# Designing a minibinder for the strands and loops of Cas5

A surface that mixes greasy, polar and charged groups poses a chemical problem: a binder must shield the greasy parts from water without leaving the others buried and partnerless. The site considered here, on the bacterial CRISPR-associated protein Cas5, is such a surface. Every structure and binding effect below comes from prediction, and none has been measured.

Target sequence: MSPVVLVFDVAADLAMFRKSYTTTSQVSYAFPPPTAVAGLLAAIAGIDHGAGEGCKNAAFWQALAGCRVAVGLKNPLRWVSTTVNLIKYKTPNGSMGEHIQSKHQLVKNPRYRIYVSGGEIYAEVKKRLERNEFIFTPYLGVAYALADITYVGEYRESIINDKETWVDTIVPLYRGVQPDIQRCRGIHRELVPFRMDNKRELLKTVTVIYPEIKTASAEATGKDAGWDCRLWLKDKGELEVFQVAGERVCWFECW

Starting minibinder, 64 residues: HSPMRIIIYFFDKDGNLLRVRNRGFYNPLPGIEDLTIIILDIRDPGDGGDERLIFIIFRDPNLR

Here is the predicted structure of the unmutated complex.
């Protein structure tokens, strides 16, 4: 009785998954951390985050309980810098209400593959994906980075028992995981937010690894020349790896 | 939820309009502004050079 998995792609012109530990520079994670994926699923399914009320925020995480996700990189990572000028107006009380200028690091033209399995939210997410109807507007990190969602399908997973394997998703660095450094052009290791508490403070983090993925240059570098986000493992250790629709998937823990 | 519209104008470094995106959406957040303008001056040394993006976000009562 293999679990079923929903697969969808999310893309945007820009993404900004803000690293909250800095106050002077706005820098981004390369991919949506589990907290950002949780927000994306909530937008699809219409789960209210309950701004300012602990019981509503608790209900938000309760609705996600038992759900697990994985994230694949479908486009080369492109980092751009920008000066953001935000101008807000209040009609008809006159003057410009707020003008903010800051430097941001953004991901340009991102595309991520999201895998979803389990939890009570599964049925509603499936329904919304099949109908192409999302309750709240999906976005990638910042509200103006509106996301386009493409449903890929629903698949059964099958376990991969081989000790040595490759994976197509971001890898949680569980005990005994040994990447094959010789086969990878470089490996990023990063601590990312996994879950917030009922007061929207960081509750849990997870360390991940993923391969260095070169951006397709503005020069003609053979854009179809086998761009590959695979991470080769000499030993998957305690990591479980599953075949899903021709791709090899590693789950984050259930929320 | 307020019916909103976002229009994104993409300009190259020379001021030529490259493309426009226009999308309706419902804003669940309280305290909705009547108009928000966001200007992003993107430095992209690799792919196509620098760009300017102008986001115009406003209430669209005719959405749906």
């Amino acid at each position: 009785m293999s679990p079923v998995v929903l697969v969808f792609d999310v893309a945007a012109d820009l993404a900004m998954f803000r690293k909250s530990y800095t106050t002077t520079s706005q820098v981004s994670y390369a991919f949506p951390p589990p907290t950002a994926v949780a927000g994306l699923l909530a937008a699809i399914a219409g789960i209210d985050h309950g701004a300012g009320e602990g019981c509503k925020n608790a209900a938000f995480w309760q609705a996600l309980a038992g759900c697990r996700v994985a994230v694949g990189l479908k486009n080369p990572l492109r980092w751009v810098s920008t000066t953001v000028n935000l101008i807000k107006y209040k009609t008809p009380n006159g003057s410009m209400g707020e003008h903010i200028q800051s430097k941001h690091q953004l991901v340009k033209n991102p595309r991520y593959r999201i895998y979803v399995s389990g939890g009570e939210i599964y049925a509603e997410v499936k329904k919304r994906l099949e109908r192409n109807e999302f309750i709240f507007t999906p976005y990638l990190g910042v509200a103006y980075a509106l996301a386009d969602i493409t449903y890929v399908g629903e698949y059964r997973e099958s376990i991969i028992n081989d000790k040595e394997t490759w994976v197509d998703t971001i890898v949680p660095l569980y005990r005994g995981v040994q990447p094959d450094i010789q086969r990878c052009r470089g490996i990023h290791r990063e601590l990312v937010p996994f879950r917030m508490d009922n007061k929207r403070e960081l509750l849990k983090t997870v360390t991940v690894i993923y391969p260095e993925i070169k951006t397709a240059s503005a020069e003609a570098t053979g854009k179809d020349a086998g761009w590959d986000c695979r991470l080769w493992l000499k030993d998957k250790g305690e990591l479980e790896v599953f075949q899903v629709a021709g791709e090899r998937v590693c789950w984050f823990e259930c929320w | 939820h307020s019916p909103m519209r976002i229009i994104i104008y993409f300009f190259d470094k020379d001021g030529n309009l490259l493309r426009v995106r226009n999308r309706g959406f419902y804003n669940p957040l309280p305290g909705i502004e009547d108009l928000t303008i966001i200007i992003l001056d993107i430095r992209d040394p690799g792919d196509g050079g620098d760009e300017r993006l102008i986001f115009i976000i406003f209430r669209d009562p005719n959405l749906r």

Each variant is made from the running best and compared with it. Cas5 residues are marked as the target's, and all others belong to the binder.

## The central loop and its flanking strands

Q: What happens when the starting design receives G24P in its second strand and L29P in the loop that follows?

A: Predicted affinity increases greatly. The starting design has no reliably modelled binding position, whereas the variant settles with the P24 backbone hydrogen-bonded to target T137 and P29 resting against target Y139 and A143. Proline restricts backbone motion, so the pair may hold this segment in a shape that fits, though neither can be credited alone. Both are carried forward in the running best.

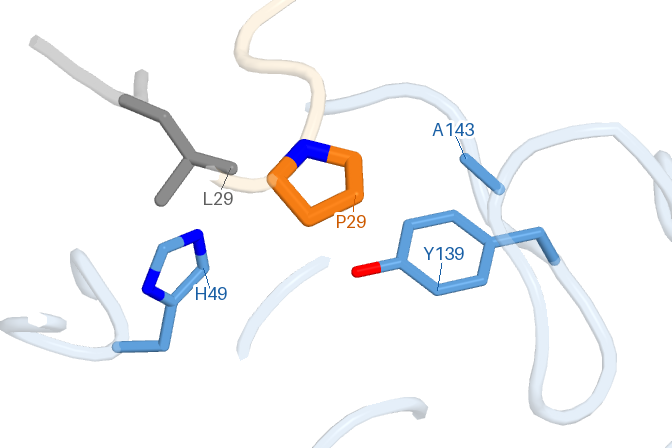
L29P near target H49, Y139 and A143, with the old binder laid onto the new pose; the old side chain is gray, the new one orange and the target's residues blue. Dashes in these pictures mark polar contacts in a single prediction; a bond that most other predictions lack is treated as absent in the text.

Q: How does P29W in the loop fare alongside I37L in the third strand?

A: The pair is predicted to be very damaging, and the running best stays. W29 finds no stable contact to replace proline's with target Y139 and A143. I37 pairs its backbone with target I87 and leans on target Y89, while L37 only grazes them. Tryptophan may be too bulky here, and leucine favors a strand less than isoleucine does.

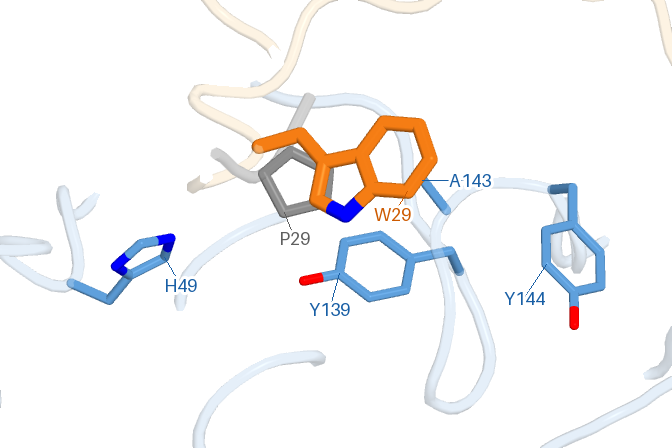
P29W with target H49, Y139, A143 and Y144.

Q: What do I6F in the first strand and N27M in the loop do together?

A: They are strongly disfavored by the calculation and are dropped. F6 keeps isoleucine's contact with target L146 but loses target Y144, while M27 keeps target F136 and adds target D48. Elsewhere, I8, P30 and I32 lose nonpolar contacts, which suggests that the larger side chains disturb the surrounding fit.

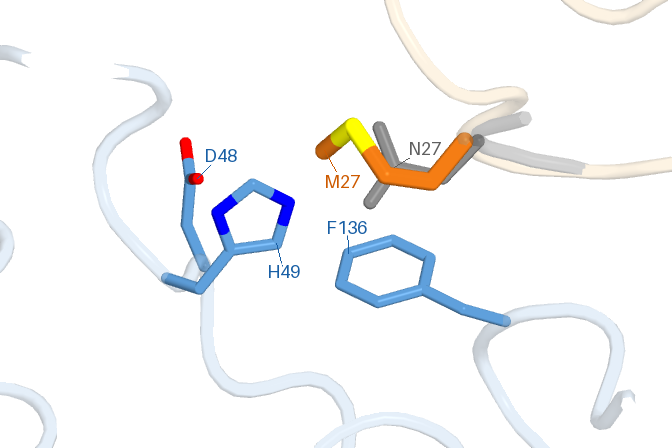
N27M with target D48, H49 and F136.

Q: Suppose the loop takes P28L and the third strand I37D. What follows?

A: Predicted affinity decreases sharply, and neither is kept. The binder can no longer be placed reliably. P28 only brushes target H49 in the running best, but I37 pairs with target I87 and lies against target Y89. Aspartate is charged and a poor strand former, so it plausibly unsettles that pairing, although losing the proline may also matter.

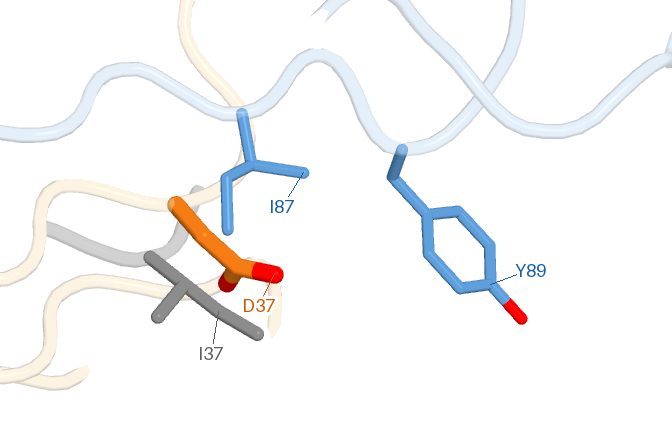
I37D with target I87 and Y89.

Q: What about F25T in the second strand, with D44M in the loop after the third?

A: This variant is computed to be highly unfavorable and is discarded, again without a dependable binding position. Threonine cannot cover as much surface as the F25 ring, which spans target T137, Y139 and A143. Uncharged methionine cannot reproduce the salt bridge from D44 to target K108. Either loss could contribute.

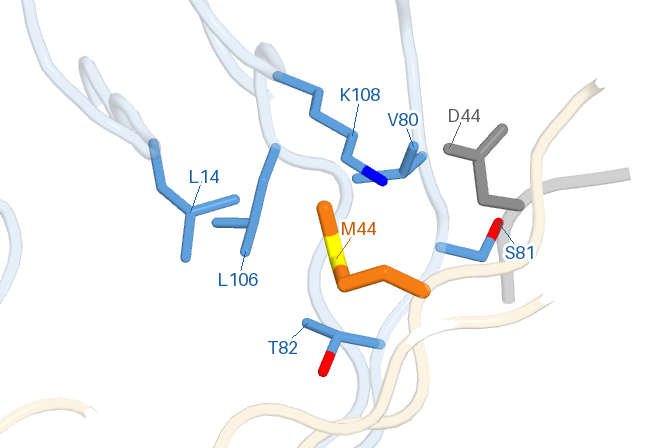
D44M with target L14, V80, S81, T82, L106 and K108, the variant laid onto the earlier design's pose.

## The edge of the third strand

Q: What is the effect of P29L in the loop with D41E in the third strand?

A: It is predicted to impair binding, so the running best stands. E41 preserves aspartate's backbone hydrogen bonds to target T82 and T83. L29, however, leaves target Y139 and A143 for target H49, and P24 loses its bond to target T137. The altered loop seems the likelier cause.

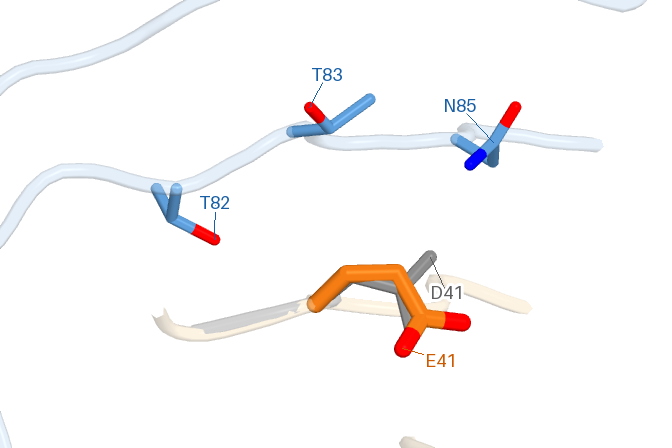
D41E with target T82, T83 and N85.

Q: How does the design respond to N27V in the loop plus D41L?

A: Predicted affinity decreases, and both are set aside. L41 still bonds to target T82 and T83 through its backbone. V27 hardly reaches target F136, where asparagine sits snugly, and the contacts of P24 with target T137 and F25 with target Y139 disappear. A branched side chain at 27 may shift the neighboring segment.

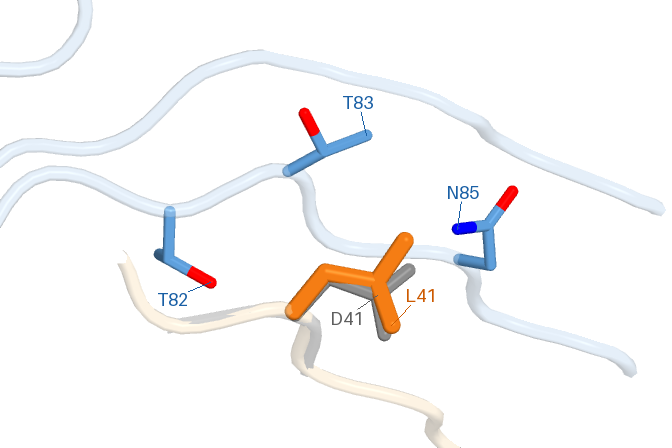
D41L with target T82, T83 and N85.

Q: And if D41N accompanies R21Y in the second strand?

A: The combination is disfavored by the calculation and is not retained. N41 makes the same backbone bonds as aspartate. Y21 lies against target L146 but gives up arginine's salt bridges to target D13 and D148. These acidic residues probably prefer a positive partner, although a cost from replacing D41 cannot be excluded.

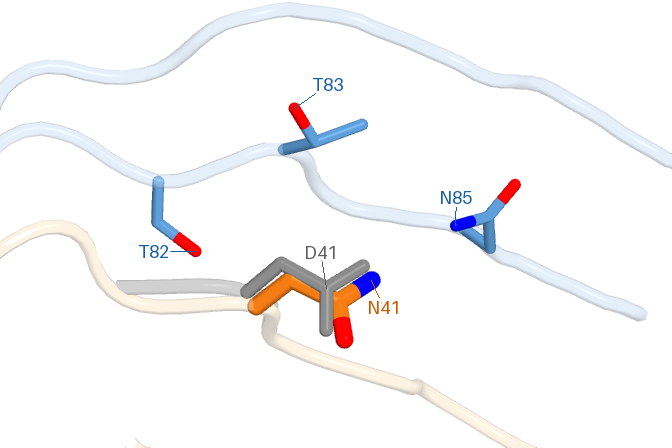
D41N with target T82, T83 and N85.

## The first two strands and the adjoining loop

Q: What comes of F10Y in the first strand together with N27Q in the loop?

A: The result is computed to be very unfavorable, and the variant is dropped. Both side chains keep their old contacts and add a hydrogen bond, Y10 to target D13 and Q27 to target D48, while G31 loses its backbone bond to target K88. The contacts do not readily explain so large a decline.

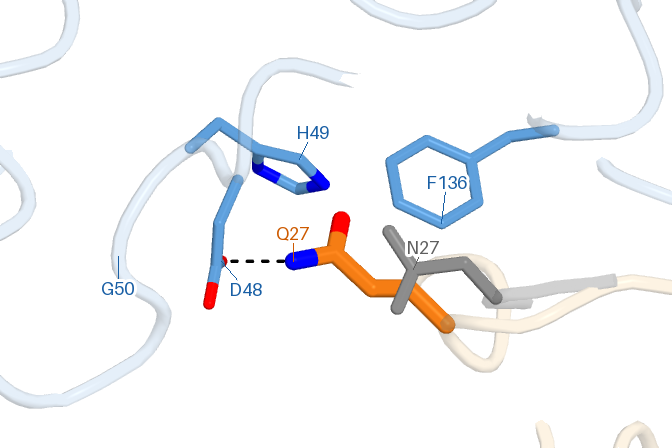
N27Q with target D48, H49, G50 and F136.

Q: Where does F10H lead when combined with P29L?

A: Predicted affinity decreases, leaving the running best in place. H10 only skims target D13, against which phenylalanine rests. L29 retains target A143 but not target Y139, and F25 also loses that tyrosine. Leucine may support the loop's shape less well than proline.

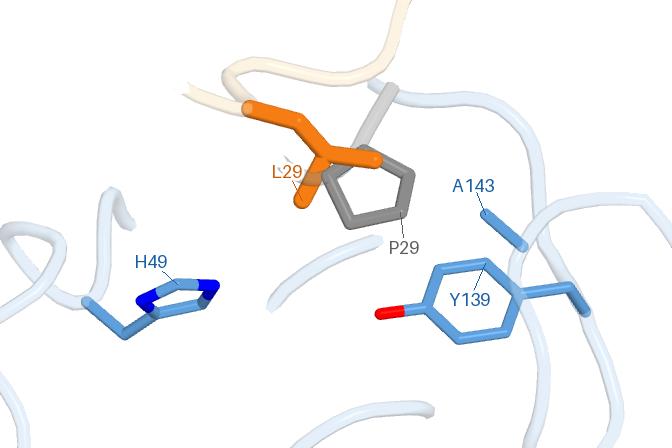
P29L with target H49, Y139 and A143.

Q: How do F25I in the second strand and L35A in the third compare with the running best?

A: They are predicted to be damaging and are not carried forward. A35 maintains leucine's backbone pairing and contact with target Y89. I25 loses target Y139 and scarcely meets target T137 and A143. As with threonine, a smaller side chain at 25 appears unable to stand in for the broad aromatic ring.

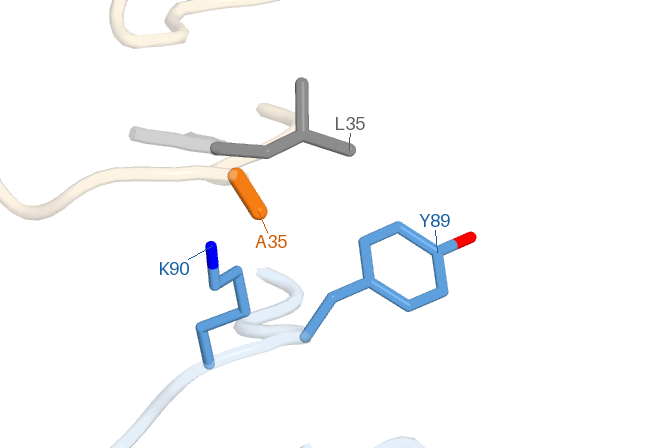
L35A with target Y89 and K90.

Q: What happens with I6Y in the first strand and P24D in the second?

A: The pair is predicted to impair binding severely and is rejected. Y6 keeps the contacts with target Y144 and L146 and adds a hydrogen bond to the target Y144 backbone. D24 keeps the backbone bond to target T137. Yet I8 loses target L146 and I32 loses target A143, so extra bulk at 6 or lost rigidity at 24 may outweigh the new bond.

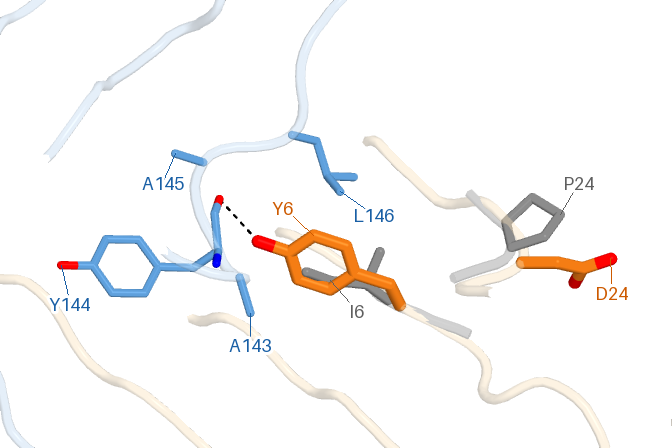
I6Y and P24D with target A143, Y144, A145 and L146.

Q: What if P24T in the second strand is paired with P29L?

A: Predicted affinity decreases steeply, so both prolines stay. T24 has no persistent contact in place of the bond to target T137, and L29 moves from target Y139 and A143 to target T137 and L146. F25 also loses target Y139 and A143, consistent with the prolines positioning this whole segment.

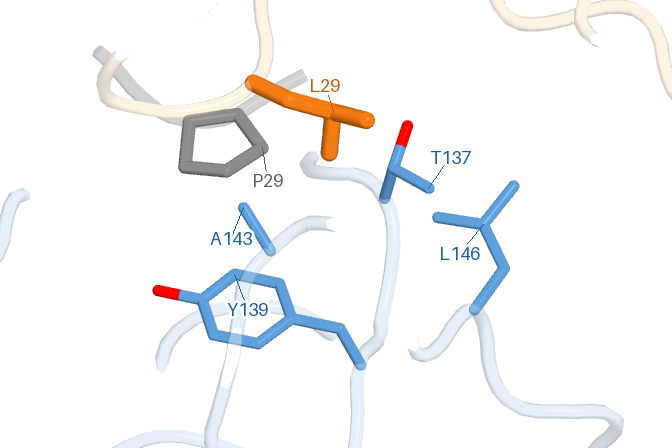
P29L with target T137, Y139, A143 and L146, the old binder laid onto the new pose.

## The sheet face and its charged rim

Q: How does F10Y fare with F55V in the fourth strand?

A: This variant is predicted to be advantageous and becomes the running best. Y10 stays against target D13 and adds a hydrogen bond to it. V55 still touches target Y144, which I8 now reaches too, perhaps because valine leaves more room. N27 gains target D48, while I32 loses target A143 and D44 loses its salt bridge to target K108. F10Y also appears in a strongly disfavored variant, so its hydrogen bond does not guarantee a gain.

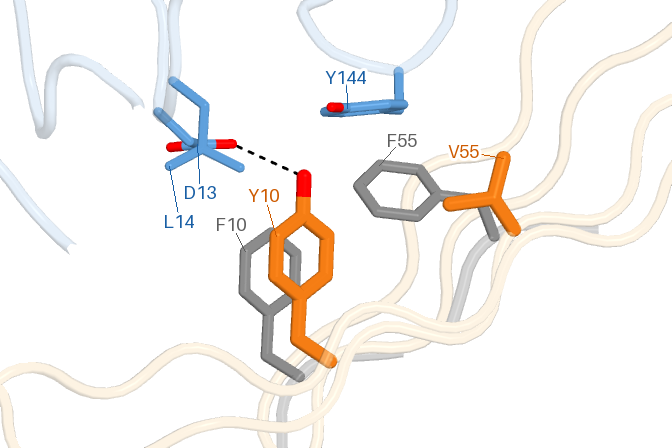
F10Y and F55V with target D13, L14 and Y144.

Q: What follows from Y10F together with G46E, in the loop after the third strand?

A: Predicted affinity is essentially unchanged, and the running best is kept. F10 still touches target D13, without the hydrogen bond. Glycine at 46 has no lasting contact, E46 merely brushes target R78 and T215, and D44 regains target K108. The tyrosine hydroxyl thus seems to matter little, unless these other changes offset its loss.

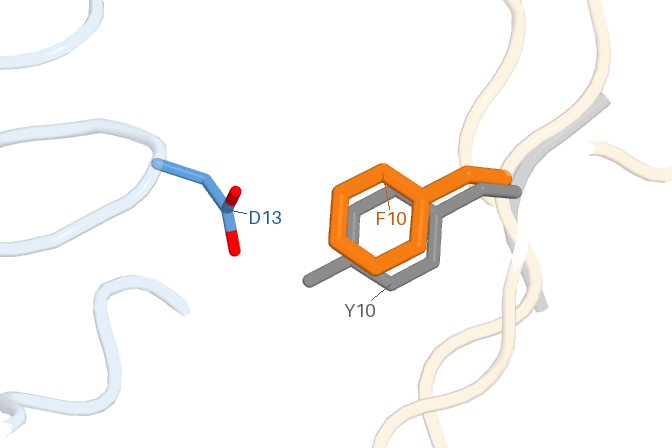
Y10F with target D13.

Q: What do G46E and G49N, both in that loop, do as a pair?

A: They are predicted to be tolerated, with no clear gain, and are not adopted. E46 and its neighbor D47 now form salt bridges with target R78, while position 49 remains without a regular partner. Such bridges may add little because water already stabilizes exposed charges well.

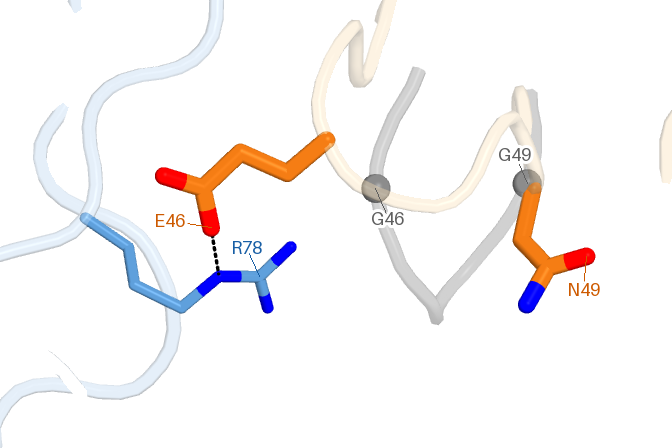
G46E and G49N with target R78.

Q: What is the effect of R21W in the second strand with P28H in the central loop?

A: The variant is heavily disfavored by the calculation and is dropped. W21 hydrogen-bonds to target D13 and lies against target L146, A147 and D148, but arginine's salt bridges are gone. H28 loses proline's backbone bond to target H49, Y26 loses its pairing with target T137, and I38 parts from target Y144. Lost charge and a looser loop are both plausible causes.

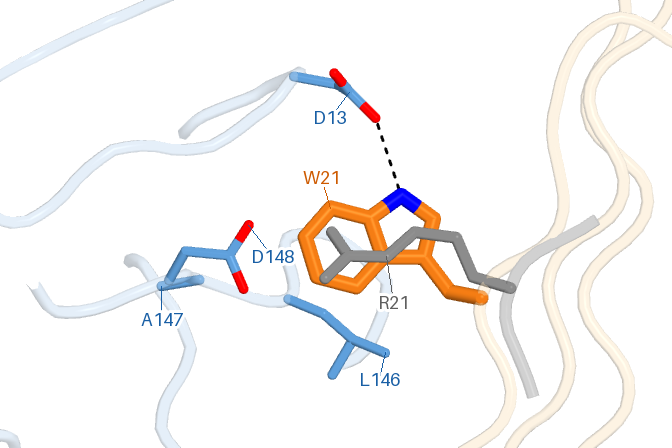
R21W with target D13, L146, A147 and D148.

## The whole interface

The best design overall carries F10Y, G24P, L29P and F55V. It is computed to be far more favorable than the start, and its interface is predicted with confidence.

Its sequence: HSPMRIIIYYFDKDGNLLRVRNRPFYNPPPGIEDLTIIILDIRDPGDGGDERLIVIIFRDPNLR

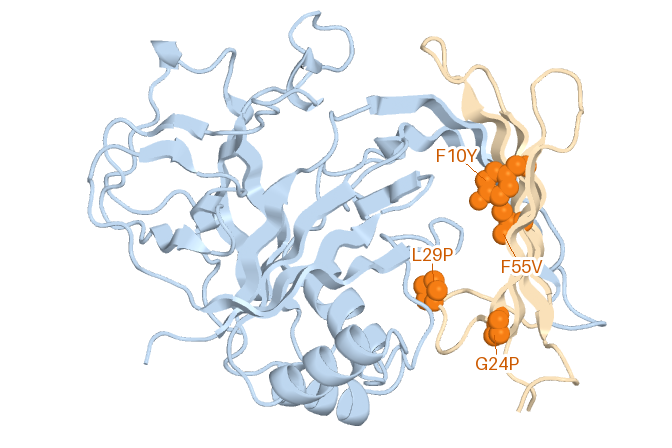
The whole final complex, with the target pale blue, the binder pale orange and the side chains that differ from the start as orange spheres.

What does Cas5 want from a binder? Because the mutations come in pairs, preferences at single positions are inferences. The predictions favor a strand whose backbone pairs with the target's, as L35, I37, I39, D41 and R43 do with target Y89, I87, N85, T83 and S81. Isoleucine suits position 37, and aspartate remains the safest choice at 41.

They also favor prolines at 24, 28 and 29, asparagine at 27 and an aromatic ring at 25, fitted against target H49, F136, T137, Y139 and A143. Aliphatic side chains at 6, 8, 38, 40 and 55 cover target Y144 and L146. Arginine at 21 answers the negative charges of target D13 and D148, with tyrosine or phenylalanine nearby at 10.

The predictions argue against aromatic bulk at 6 or 29, smaller side chains at 25, a charge at 37, a neutral residue at 21 and replacing those prolines. They give little reward for extra hydrogen bonds or salt bridges at the rim, and favor designs that preserve the strand pairing, the loop's shape and the nonpolar fit.